A mostly helical surface that mixes charged and hydrophobic side chains sets a binder two tasks at once: covering tyrosine rings and leucines, and finding polar partners for the carboxylates and amines between them, which are costly to strip of water. This site, on a Lentilactobacillus protein described as co-occurring with transport systems, posed that problem to an antibody Fv.

Target sequence: MIRAYSNSVSTAIDEIGLVQLINKKIISLTVEYPLLDKLNYYLLENNYQIKDTSYTDKVTIAVAVSEQEVDKFLEDITNLLANQFKSSIGDTEIFEVDFEK

Starting Fv: VH: DVQLQESGPSLVKPSQTLSLTCSVTGDSVTSDYWSWIRKFPGNRLEYMGYVSYKGKTYYNPSLKSRISITRDTSKNQYYLDLNSVTTEDTATYYCANPPSGYWGQGTLVTVSA VL: DIVLTQSPATLSVTPGNSVSLSCRASQSVNKLLHWYQQKSHESPRLLIKAASSLESGIPSRFSGSGSGTDFTLSINSVETEDFGMYFCQQMNQLPPTFGGGTKLEIK

Structure prediction before any mutation:
């Protein structure tokens, strides 16, 4: 973890703010419009980051999910939507998140 | 067809608890997210909170110490309790699932001495 | 909280003319912005979901556009039943928040 532990390094980090880099998969979920609302609430309730949304005859939401959580995430979505969705697992992206003290 | 119906008192005294019931028909209270929303005089809307399909709750931080949302799955109802009300809580209260387009008819609750 | 600023507050229009209503967010809400109509003594009615998706049963003279922070609801050839309040709502971040509304009234 990036907690600086010399006095000079700690001071510089406090002034700049710490971030950490986390690898996340971009998971695309495609659902029919009646399911958009329930999916949206679920993502917000569980603090998932929505990267993008696209709209055709169906809705596709791109969600950033930590690599370790991908299998659990997809299992939870399957239960939430009674398997009424399609998914694709994209490439890993690097995200900056504020270091939690 | 999904229908939501609010019920409860229309007048509440300051410092008391405002308690409302939403009766849900056409869908199960355990199948979706169900919300309370209020509209103040002057047309300002405030999202108050929800109860989820698993019974988990969310409360707007502006109300967190005063608000409670519960449900009774056997009656297919969910409830709002708002504690320690003041005249500033006078509003029309809606039970709703807004993104799904389902709203109750609304009930005006007046808080006055 | 994400603040949604609707403008104008009141819009007077002669039936048959077209109008645009603005909703501006204090930070990006992607396309997770919904539009509601509320007529006097009625509950809100969902018009547009996700910035641009017209809800079933809503007349095609309504359309929505925008993403990020700037959103527009357009009504082509306003009809007398369209007068009332219009609200935007974001669902990108908890708490969901509403705009202050635009009143559409007859000129």
């Amino acid at each position: 973890m990036i907690r600086a532990y010399s006095n000079s390094v700690s001071t510089a980090i406090d002034e700049i703010g710490l971030v950490q880099l986390i690898n996340k998969k971009i998971i695309s979920l495609t659902v029919e419009y009646p399911l958009l609302d329930k999916l949206n609430y679920y993502l917000l309730e569980n603090n998932y980051q929505i990267k993008d949304t696209s709209y055709t005859d169906k809705v596709t939401i791109a969600v950033a999910v930590s690599e370790q959580e991908v299998d659990k995430f997809l299992e939870d979505i399957t239960n939430l939507l009674a398997n009424q969705f399609k998914s694709s697992i994209g490439d890993t992206e690097i995200f900056e998140v504020d270091f939690e003290k | 067809d999904v229908q939501l119906q609010e019920s409860g008192p229309s007048l509440v005294k300051p410092s008391q608890t405002l308690s409302l019931t939403c009766s849900v028909t056409g869908d199960s209270v355990t199948s979706d997210y169900w919300s309370w929303i209020r509209k103040f005089p002057g047309n300002r809307l405030e999202y108050m909170g929800y109860v989820s399909y698993k019974g988990k709750t969310y409360y707007n931080p502006s109300l967190k110490s005063r608000i409670s949302i519960t449900r009774d799955t056997s009656k297919n109802q969910y409830y709002l309790d708002l504690n320690s009300v003041t005249t500033e809580d006078t509003a029309t209260y809606y039970c709703a699932n807004p993104p799904s387009g389902y709203w109750g008819q609304g009930t005006l609750v007046t808080v006055s001495a | 909280d994400i603040v949604l600023t609707q403008s104008p507050a009141t819009l007077s229009v002669t039936p048959g003319n077209s109008v645009s209503l603005s909703c501006r967010a204090s930070q990006s809400v992607n396309k997770l912005l919904h539009w509601y109509q509320q007529k006097s003594h009625e509950s809100p009615r969902l018009l547009i979901k996700a910035a641009s998706s017209l809800e079933s049963g809503i007349p095609s003279r309504f359309s929505g556009s925008g993403s990020g922070t700037d959103f527009t609801l357009s009504i082509n050839s306003v009809e007398t039943e369209d007068f009332g309040m219009y609200f935007c709502q974001q669902m990108n971040q908890l708490p969901p928040t509403f705009g202050g509304g635009t009143k559409l009234e007859i000129k």

All structures and changes in binding described here were predicted, and none was measured. The prefixes H: and L: mark the binder's heavy and light chains, and residues without a prefix belong to the target. Numbering runs sequentially along each chain. Each variant was built on, and compared with, the best design up to that point, called the working design.

## Variant 1: H:S52R

With H:S52R made in CDR-H2, binding to the target was predicted to be far poorer. H:Ser52 had only grazed Glu45, and the arginine variant could not be placed reliably on the target. A positive charge near a glutamate might have seemed attractive, but the long side chain may have lacked room where serine had fitted. The serine stayed.

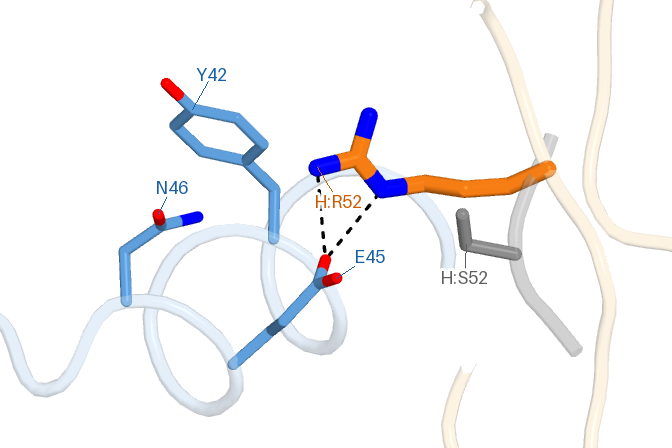
H:S52R beside Tyr42, Glu45 and Asn46, with the old side chain in gray, the new one in orange and target residues in blue. Dashes in these pictures mark polar contacts in a single prediction; the discussion ignores those that don't recur across predictions.

## Variant 2: H:Y33H/L:L32A

Carrying H:Y33H/L:L32A, the binder was expected to attach much less firmly. In CDR-H1, H:Tyr33 had lain against Lys38, Tyr41 and Glu45 and hydrogen-bonded to Glu45. In CDR-L1, L:Leu32 had contacted Asn40, Ile50 and Thr53. No dependable complex emerged. Both substitutions shrank well-packed side chains, so either could have been responsible, and both were dropped.

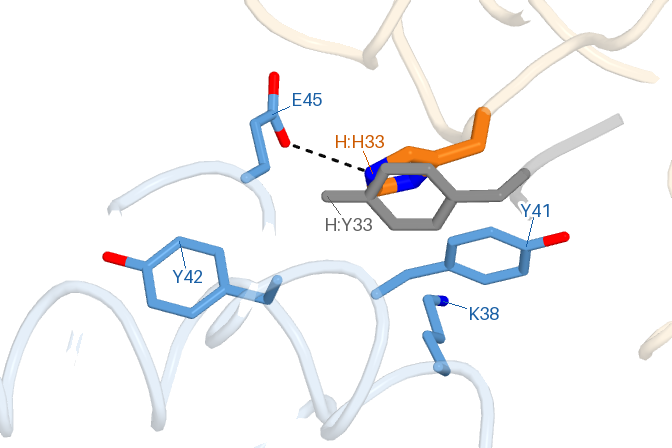
H:Y33H with Lys38, Tyr41, Tyr42 and Glu45.

## Variant 3: H:Y33D

Modelling H:Y33D alone suggested far poorer binding, with no trustworthy bound structure. Aspartate had neither the ring that had spread over the helix nor the hydroxyl that had bonded to Glu45, and it probably brought a like charge close to that glutamate. H:Tyr33 was retained.

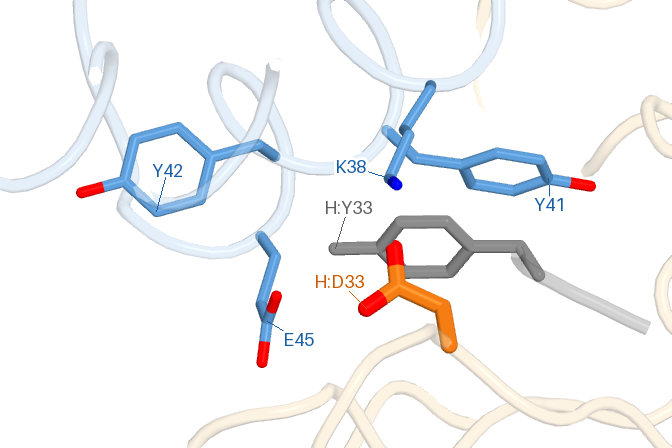
H:Y33D facing Lys38, Tyr41, Tyr42 and Glu45.

## Variant 4: H:D32K

Checked in silico, H:D32K in CDR-H1 looked like a wash. The aspartate had brushed Lys38, whereas the lysine rested against Asp37. Elsewhere, H:Tyr33 gained a backbone hydrogen bond to Asp37, H:Tyr53 reached Lys38, and L:Asn30 bonded to the Ile50 backbone. In exchange, H:Ser31 lost its backbone bond to Lys38, H:Lys56 left Glu45, and L:Leu32 left Asn40. Gains and losses apparently cancelled, and the working design stood.

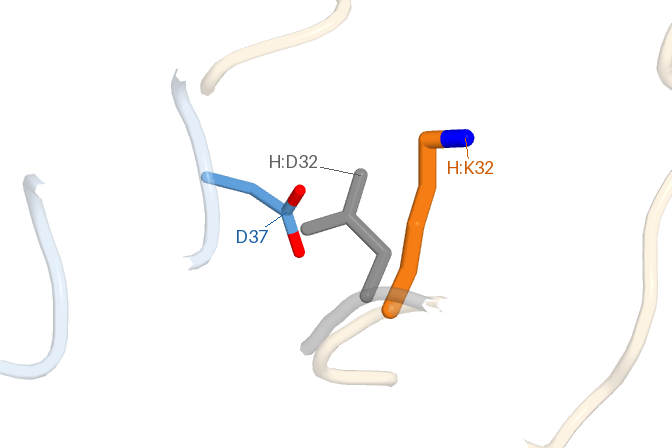
H:D32K near Asp37, with the old binder overlaid on the new pose.

## Variant 5: H:Y53R

If H:Y53R was made, modelled binding became far poorer. This CDR-H2 tyrosine had leaned on Leu80, and with arginine the binder found no convincing position. A charged guanidinium group was plausibly a poor neighbour for the leucine, although no new contacts were available to confirm that. The substitution was discarded.

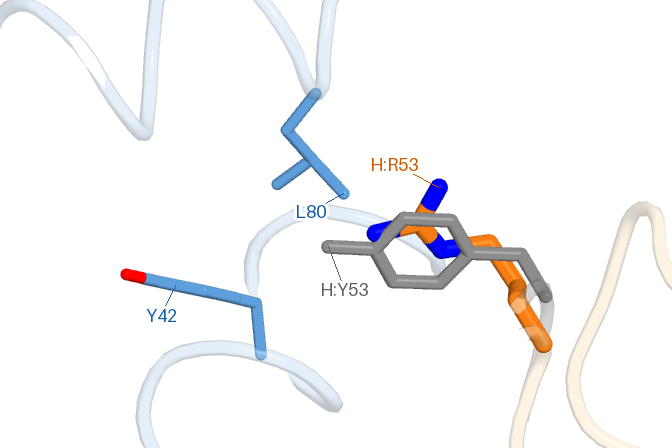
H:Y53R alongside Tyr42 and Leu80.

## Variant 6: H:Y50W

Carrying H:Y50W in CDR-H2, the binder was predicted to attach more firmly. Tryptophan kept the tyrosine's packing against Tyr41 and Glu45 but gave up its hydrogen bond to Glu45. Meanwhile H:Asn97 began to touch and hydrogen-bond to Tyr41. The broader ring and the closer fit around Tyr41 seemed to outweigh the lost bond. This became the working design.

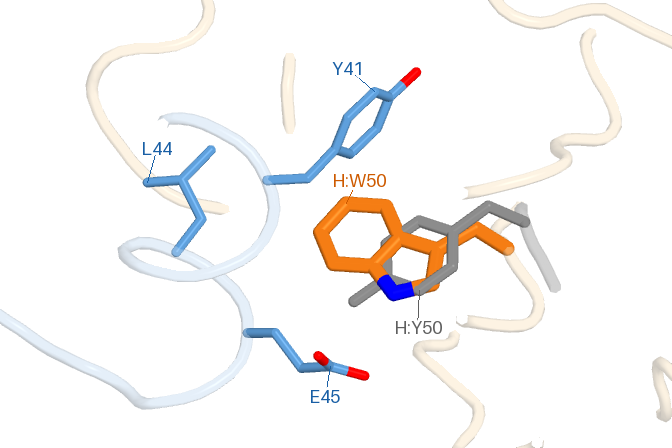
H:Y50W with Tyr41, Leu44 and Glu45.

## Variant 7: L:S53A

The calculation for L:S53A in CDR-L2 suggested essentially unchanged binding. Serine had touched the target's Tyr33 and Tyr55 and hydrogen-bonded to the latter, while alanine kept only the Tyr33 contact. That bond was apparently worth little, perhaps because water could replace it. The alanine was not adopted.

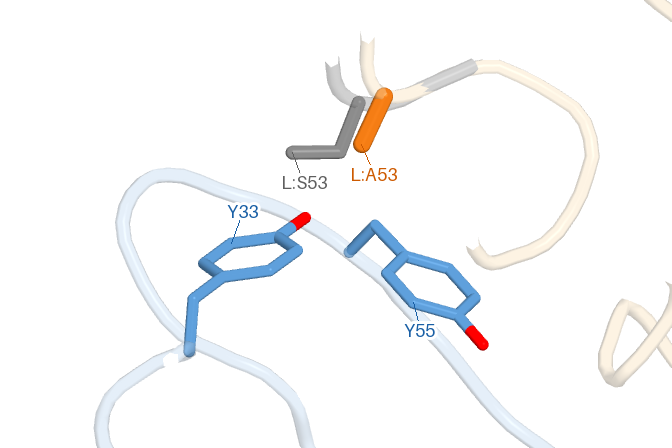
L:S53A beside the target's Tyr33 and Tyr55.

## Variant 8: L:N92S

In silico, L:N92S in CDR-L3 looked like neither an upgrade nor a downgrade. Asparagine had skimmed Leu44 and Ile50, and serine skimmed only Leu44. With so little contact, there was probably little to lose by shortening the side chain. The working design kept L:Asn92.

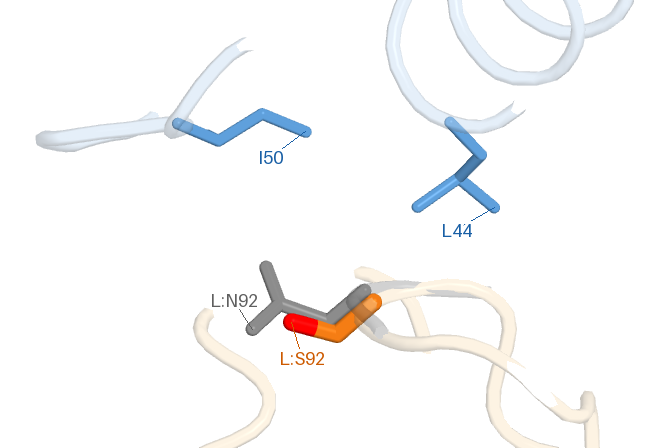
L:N92S near Leu44 and Ile50.

## Variant 9: H:W50N

Once H:W50N was made, computed binding was far poorer. Asparagine hydrogen-bonded to Glu45 but surrendered the indole's packing against Tyr41 and Glu45. The glutamate also lost its hydrogen bonds from H:Tyr33 and H:Ser52 and its contact with H:Lys56, though H:Tyr58 and L:Leu94 now touched it. Tyrosine, tryptophan and asparagine together implied that aromatic surface mattered more here than a hydrogen bond. H:Trp50 stayed.

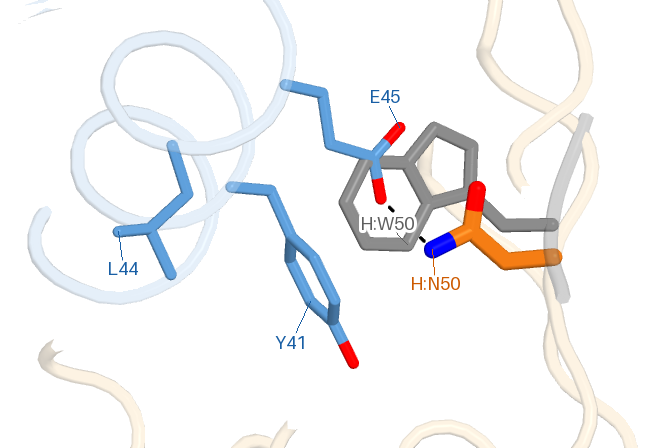
H:W50N facing Tyr41, Leu44 and Glu45.

## Variant 10: H:Y33R/H:P99Y/L:A50P

With H:Y33R/H:P99Y/L:A50P, the binder was expected to hold the target much less firmly, and no reliable complex was obtained. H:Tyr33 had engaged Tyr41 and Glu45, H:Pro99 in CDR-H3 had sat against Asp37 and Tyr41, and L:Ala50 in CDR-L2 had touched Tyr55. A lost ring, added bulk or a constrained loop backbone could each have done the damage. None was carried forward.

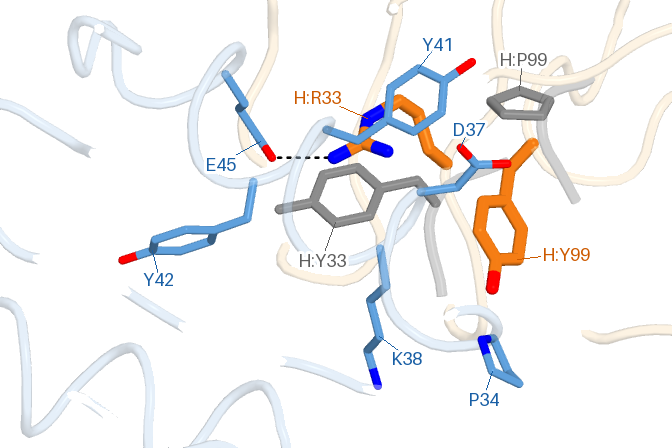
H:Y33R/H:P99Y among Asp37, Lys38, Tyr41 and Glu45.

## Variant 11: H:Y53P/L:S53Y

Modelling H:Y53P/L:S53Y suggested better binding. H:Pro53 only grazed Leu80, where the tyrosine had packed. L:Tyr53 lay against the target's Tyr33 but lacked the serine's contact and hydrogen bond with Tyr55. These contacts did not by themselves explain the gain. Ring against ring at Tyr33 was a plausible source, but the substitutions came together, and both entered the working design.

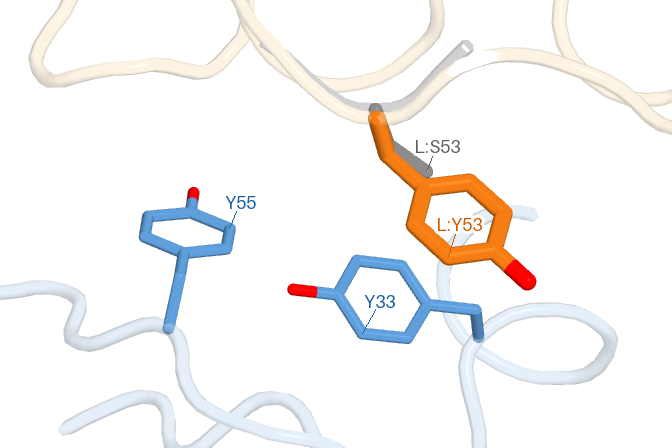
L:S53Y with the target's Tyr33 and Tyr55.

## Variant 12: H:K56R/H:P99S/L:M91P

Checked in silico, H:K56R/H:P99S/L:M91P looked like an upgrade. In CDR-H2, H:Arg56 formed a salt bridge with Glu45, where lysine had touched Glu45 and hydrogen-bonded to Asn46. H:Ser99 stayed against Asp37 and added a hydrogen bond to it, giving up the proline's contact with Tyr41. In CDR-L3, L:Pro91 preserved the methionine's backbone bond to Asn40 and its packing against Tyr41, but no longer reached Leu44.

Nearby, L:His34 gained a hydrogen bond to Asp37, H:Tyr33 gained one to the Tyr42 backbone, and L:Leu32 met Leu36. H:Tyr47 and H:Asn97 lost their bonds to Tyr41, and H:Asn97 its packing too. Better partners for the two carboxylates, or a stiffer CDR-L3, might have accounted for the improvement. All three substitutions joined the working design.

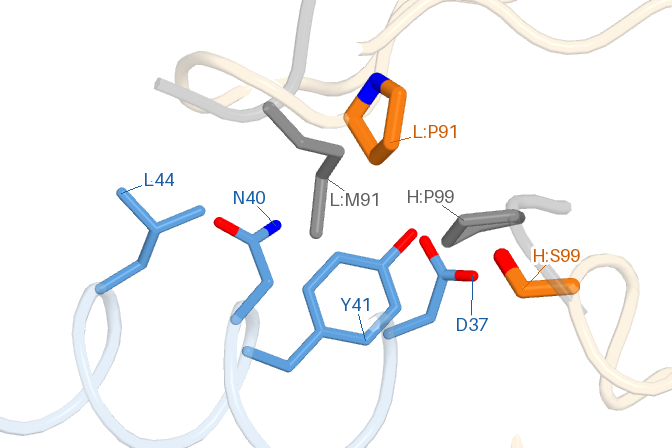
L:M91P/H:P99S with Asp37, Asn40, Tyr41 and Leu44.

## Variant 13: H:P53Y

With the reversion H:P53Y made, binding was predicted to be comparable. The restored tyrosine covered Tyr42 and Leu80, where proline had hardly reached Leu80. H:Lys54 gained a salt bridge with Asp76, while H:Ser99 lost its bond to Asp37. The ring therefore seemed dispensable, which hinted that L:Tyr53 had driven the gain in variant 11, although the background had since changed. H:Pro53 remained.

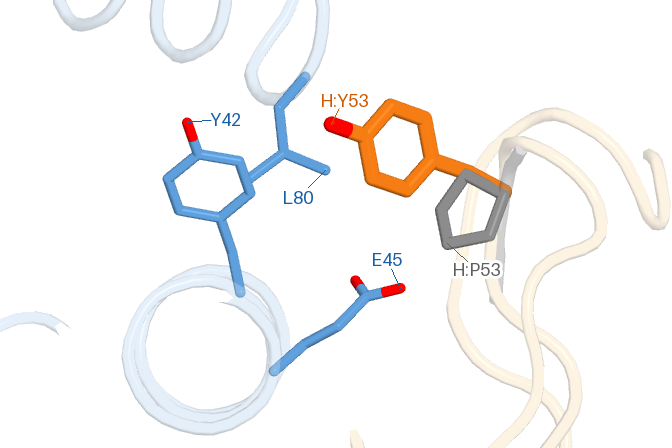
H:P53Y beside Tyr42, Glu45 and Leu80.

## Variant 14: H:D32Q/L:K49Y

Carrying H:D32Q/L:K49Y, the binder was predicted to attach far less firmly and could not be positioned with confidence. H:Asp32 had rested against Lys38, and the framework residue L:Lys49 had hydrogen-bonded to the backbone of the target's Tyr33. The earlier tolerance of H:D32K cast more suspicion on the light-chain substitution, but it was never tested alone. Both were set aside.

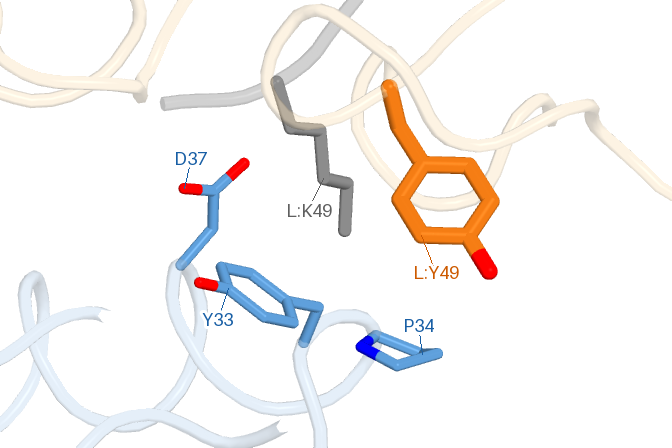
L:K49Y near the target's Tyr33, Pro34 and Asp37.

## Variant 15: H:D32L/H:Y33H/L:N30E

The calculation for H:D32L/H:Y33H/L:N30E suggested far poorer binding and gave no credible complex. H:Asp32 had contacted Lys38, and L:Asn30 in CDR-L1 had only brushed Thr53 and Tyr55. H:Tyr33 had spanned Lys38, Tyr41, Tyr42 and Glu45, hydrogen-bonding to Glu45 and the Tyr42 backbone. Its replacement by the shorter histidine was the likeliest cause, though not an isolated one. The working design was unchanged.

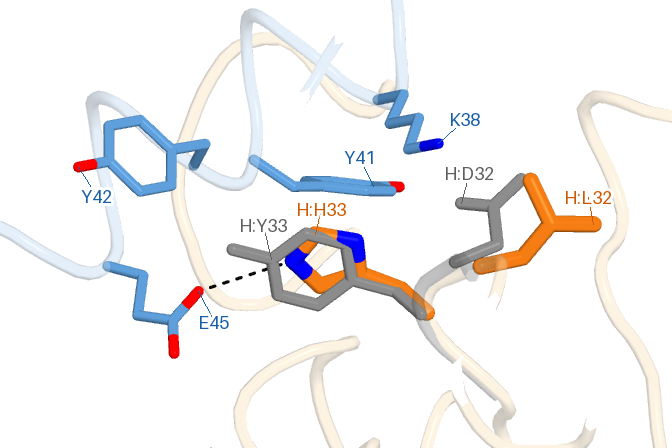
H:Y33H/H:D32L with Lys38, Tyr41, Tyr42 and Glu45.

## Variant 16: H:W50Y/H:R56K/H:S99P

In silico, the triple reversion H:W50Y/H:R56K/H:S99P looked like an even trade. H:Tyr50 covered Tyr41 and Glu45 as tryptophan had and regained its bond to Glu45. H:Lys56 touched Glu45 without the salt bridge, and H:Pro99 touched Asp37 without the hydrogen bond. H:Ser52 lost its bond to Glu45, and L:Leu94 replaced L:Pro91 against Tyr41.

The three starting residues thus seemed about as serviceable, as a set, as their replacements. That pointed to L:Pro91 as a contributor in variant 12, though the reversions could have offset one another. They were not adopted.

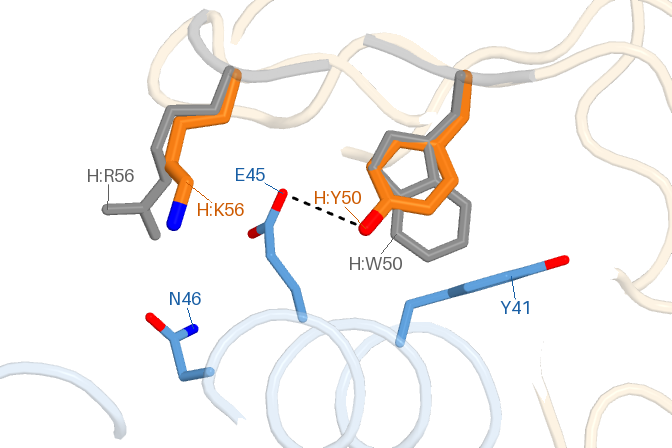
H:W50Y/H:R56K alongside Tyr41, Glu45 and Asn46.

## Variant 17: H:S99D/L:P96I

If H:S99D/L:P96I was made, modelled binding remained comparable. H:Asp99 stayed against Asp37 but hydrogen-bonded to Tyr41 instead, and L:Ile96 in CDR-L3 pressed on Tyr41, which proline had only grazed. Against that, H:Tyr33 lost its bond to the Tyr42 backbone, L:His34 its packing with Asp37, and L:Pro91 its packing with Tyr41. Contacts seemed merely to have been redistributed, and neither substitution was kept.

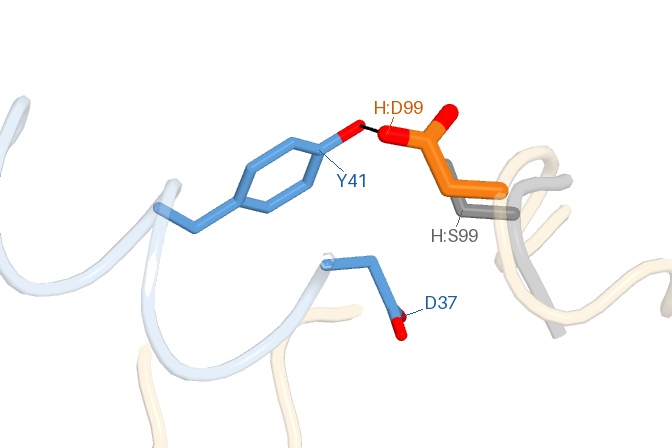
H:S99D beside Asp37 and Tyr41.

## The design and the site

The best design overall was variant 12, which differed from the start by H:Y50W/H:Y53P/H:K56R/H:P99S/L:S53Y/L:M91P. It was predicted to bind far better than the starting Fv, and its interface was modelled with confidence.

Final Fv: VH: DVQLQESGPSLVKPSQTLSLTCSVTGDSVTSDYWSWIRKFPGNRLEYMGWVSPKGRTYYNPSLKSRISITRDTSKNQYYLDLNSVTTEDTATYYCANPSSGYWGQGTLVTVSA VL: DIVLTQSPATLSVTPGNSVSLSCRASQSVNKLLHWYQQKSHESPRLLIKAASYLESGIPSRFSGSGSGTDFTLSINSVETEDFGMYFCQQPNQLPPTFGGGTKLEIK

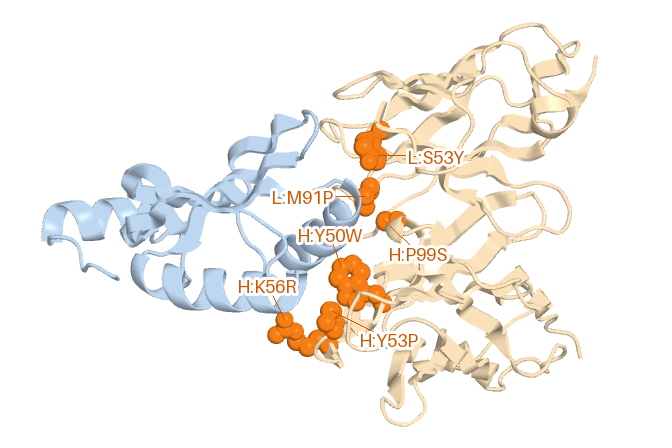
The whole final complex, with the target in pale blue, the binder in pale orange and side chains that differ from the start as orange spheres.

The predictions favored, above all, aromatic side chains over the helix bearing Tyr41 and Glu45. Every variant that replaced H:Tyr33 fared far worse, although only aspartate was tried alone. At H:50, tryptophan improved on tyrosine in a direct comparison, tyrosine remained workable, and asparagine was heavily disfavored.

Around those rings, the favored design gave the target's acids polar partners: H:Tyr33, H:Ser52 and H:Arg56 for Glu45, and H:Ser99 and L:His34 for Asp37. Alternatives at H:56 and H:99 were tolerated in combination. The light chain covered the remainder, with L:Pro91 at Asn40 and Tyr41, L:Tyr53 at the target's Tyr33, L:Leu32 at Leu36, L:Leu94 at Leu44, and L:Lys31 and L:Ala50 at Tyr55. Support for L:Pro91 and L:Tyr53 was indirect, as each arrived with other substitutions.

The predictions argued against arginine at H:52 or H:53 and, less certainly, against shrinking L:Leu32 or putting tyrosine at L:49. They were indifferent to H:D32K, L:S53A and L:N92S. They favored keeping rings at H:33 and H:50 and placing polar partners around them, without trading either ring for a hydrogen bond.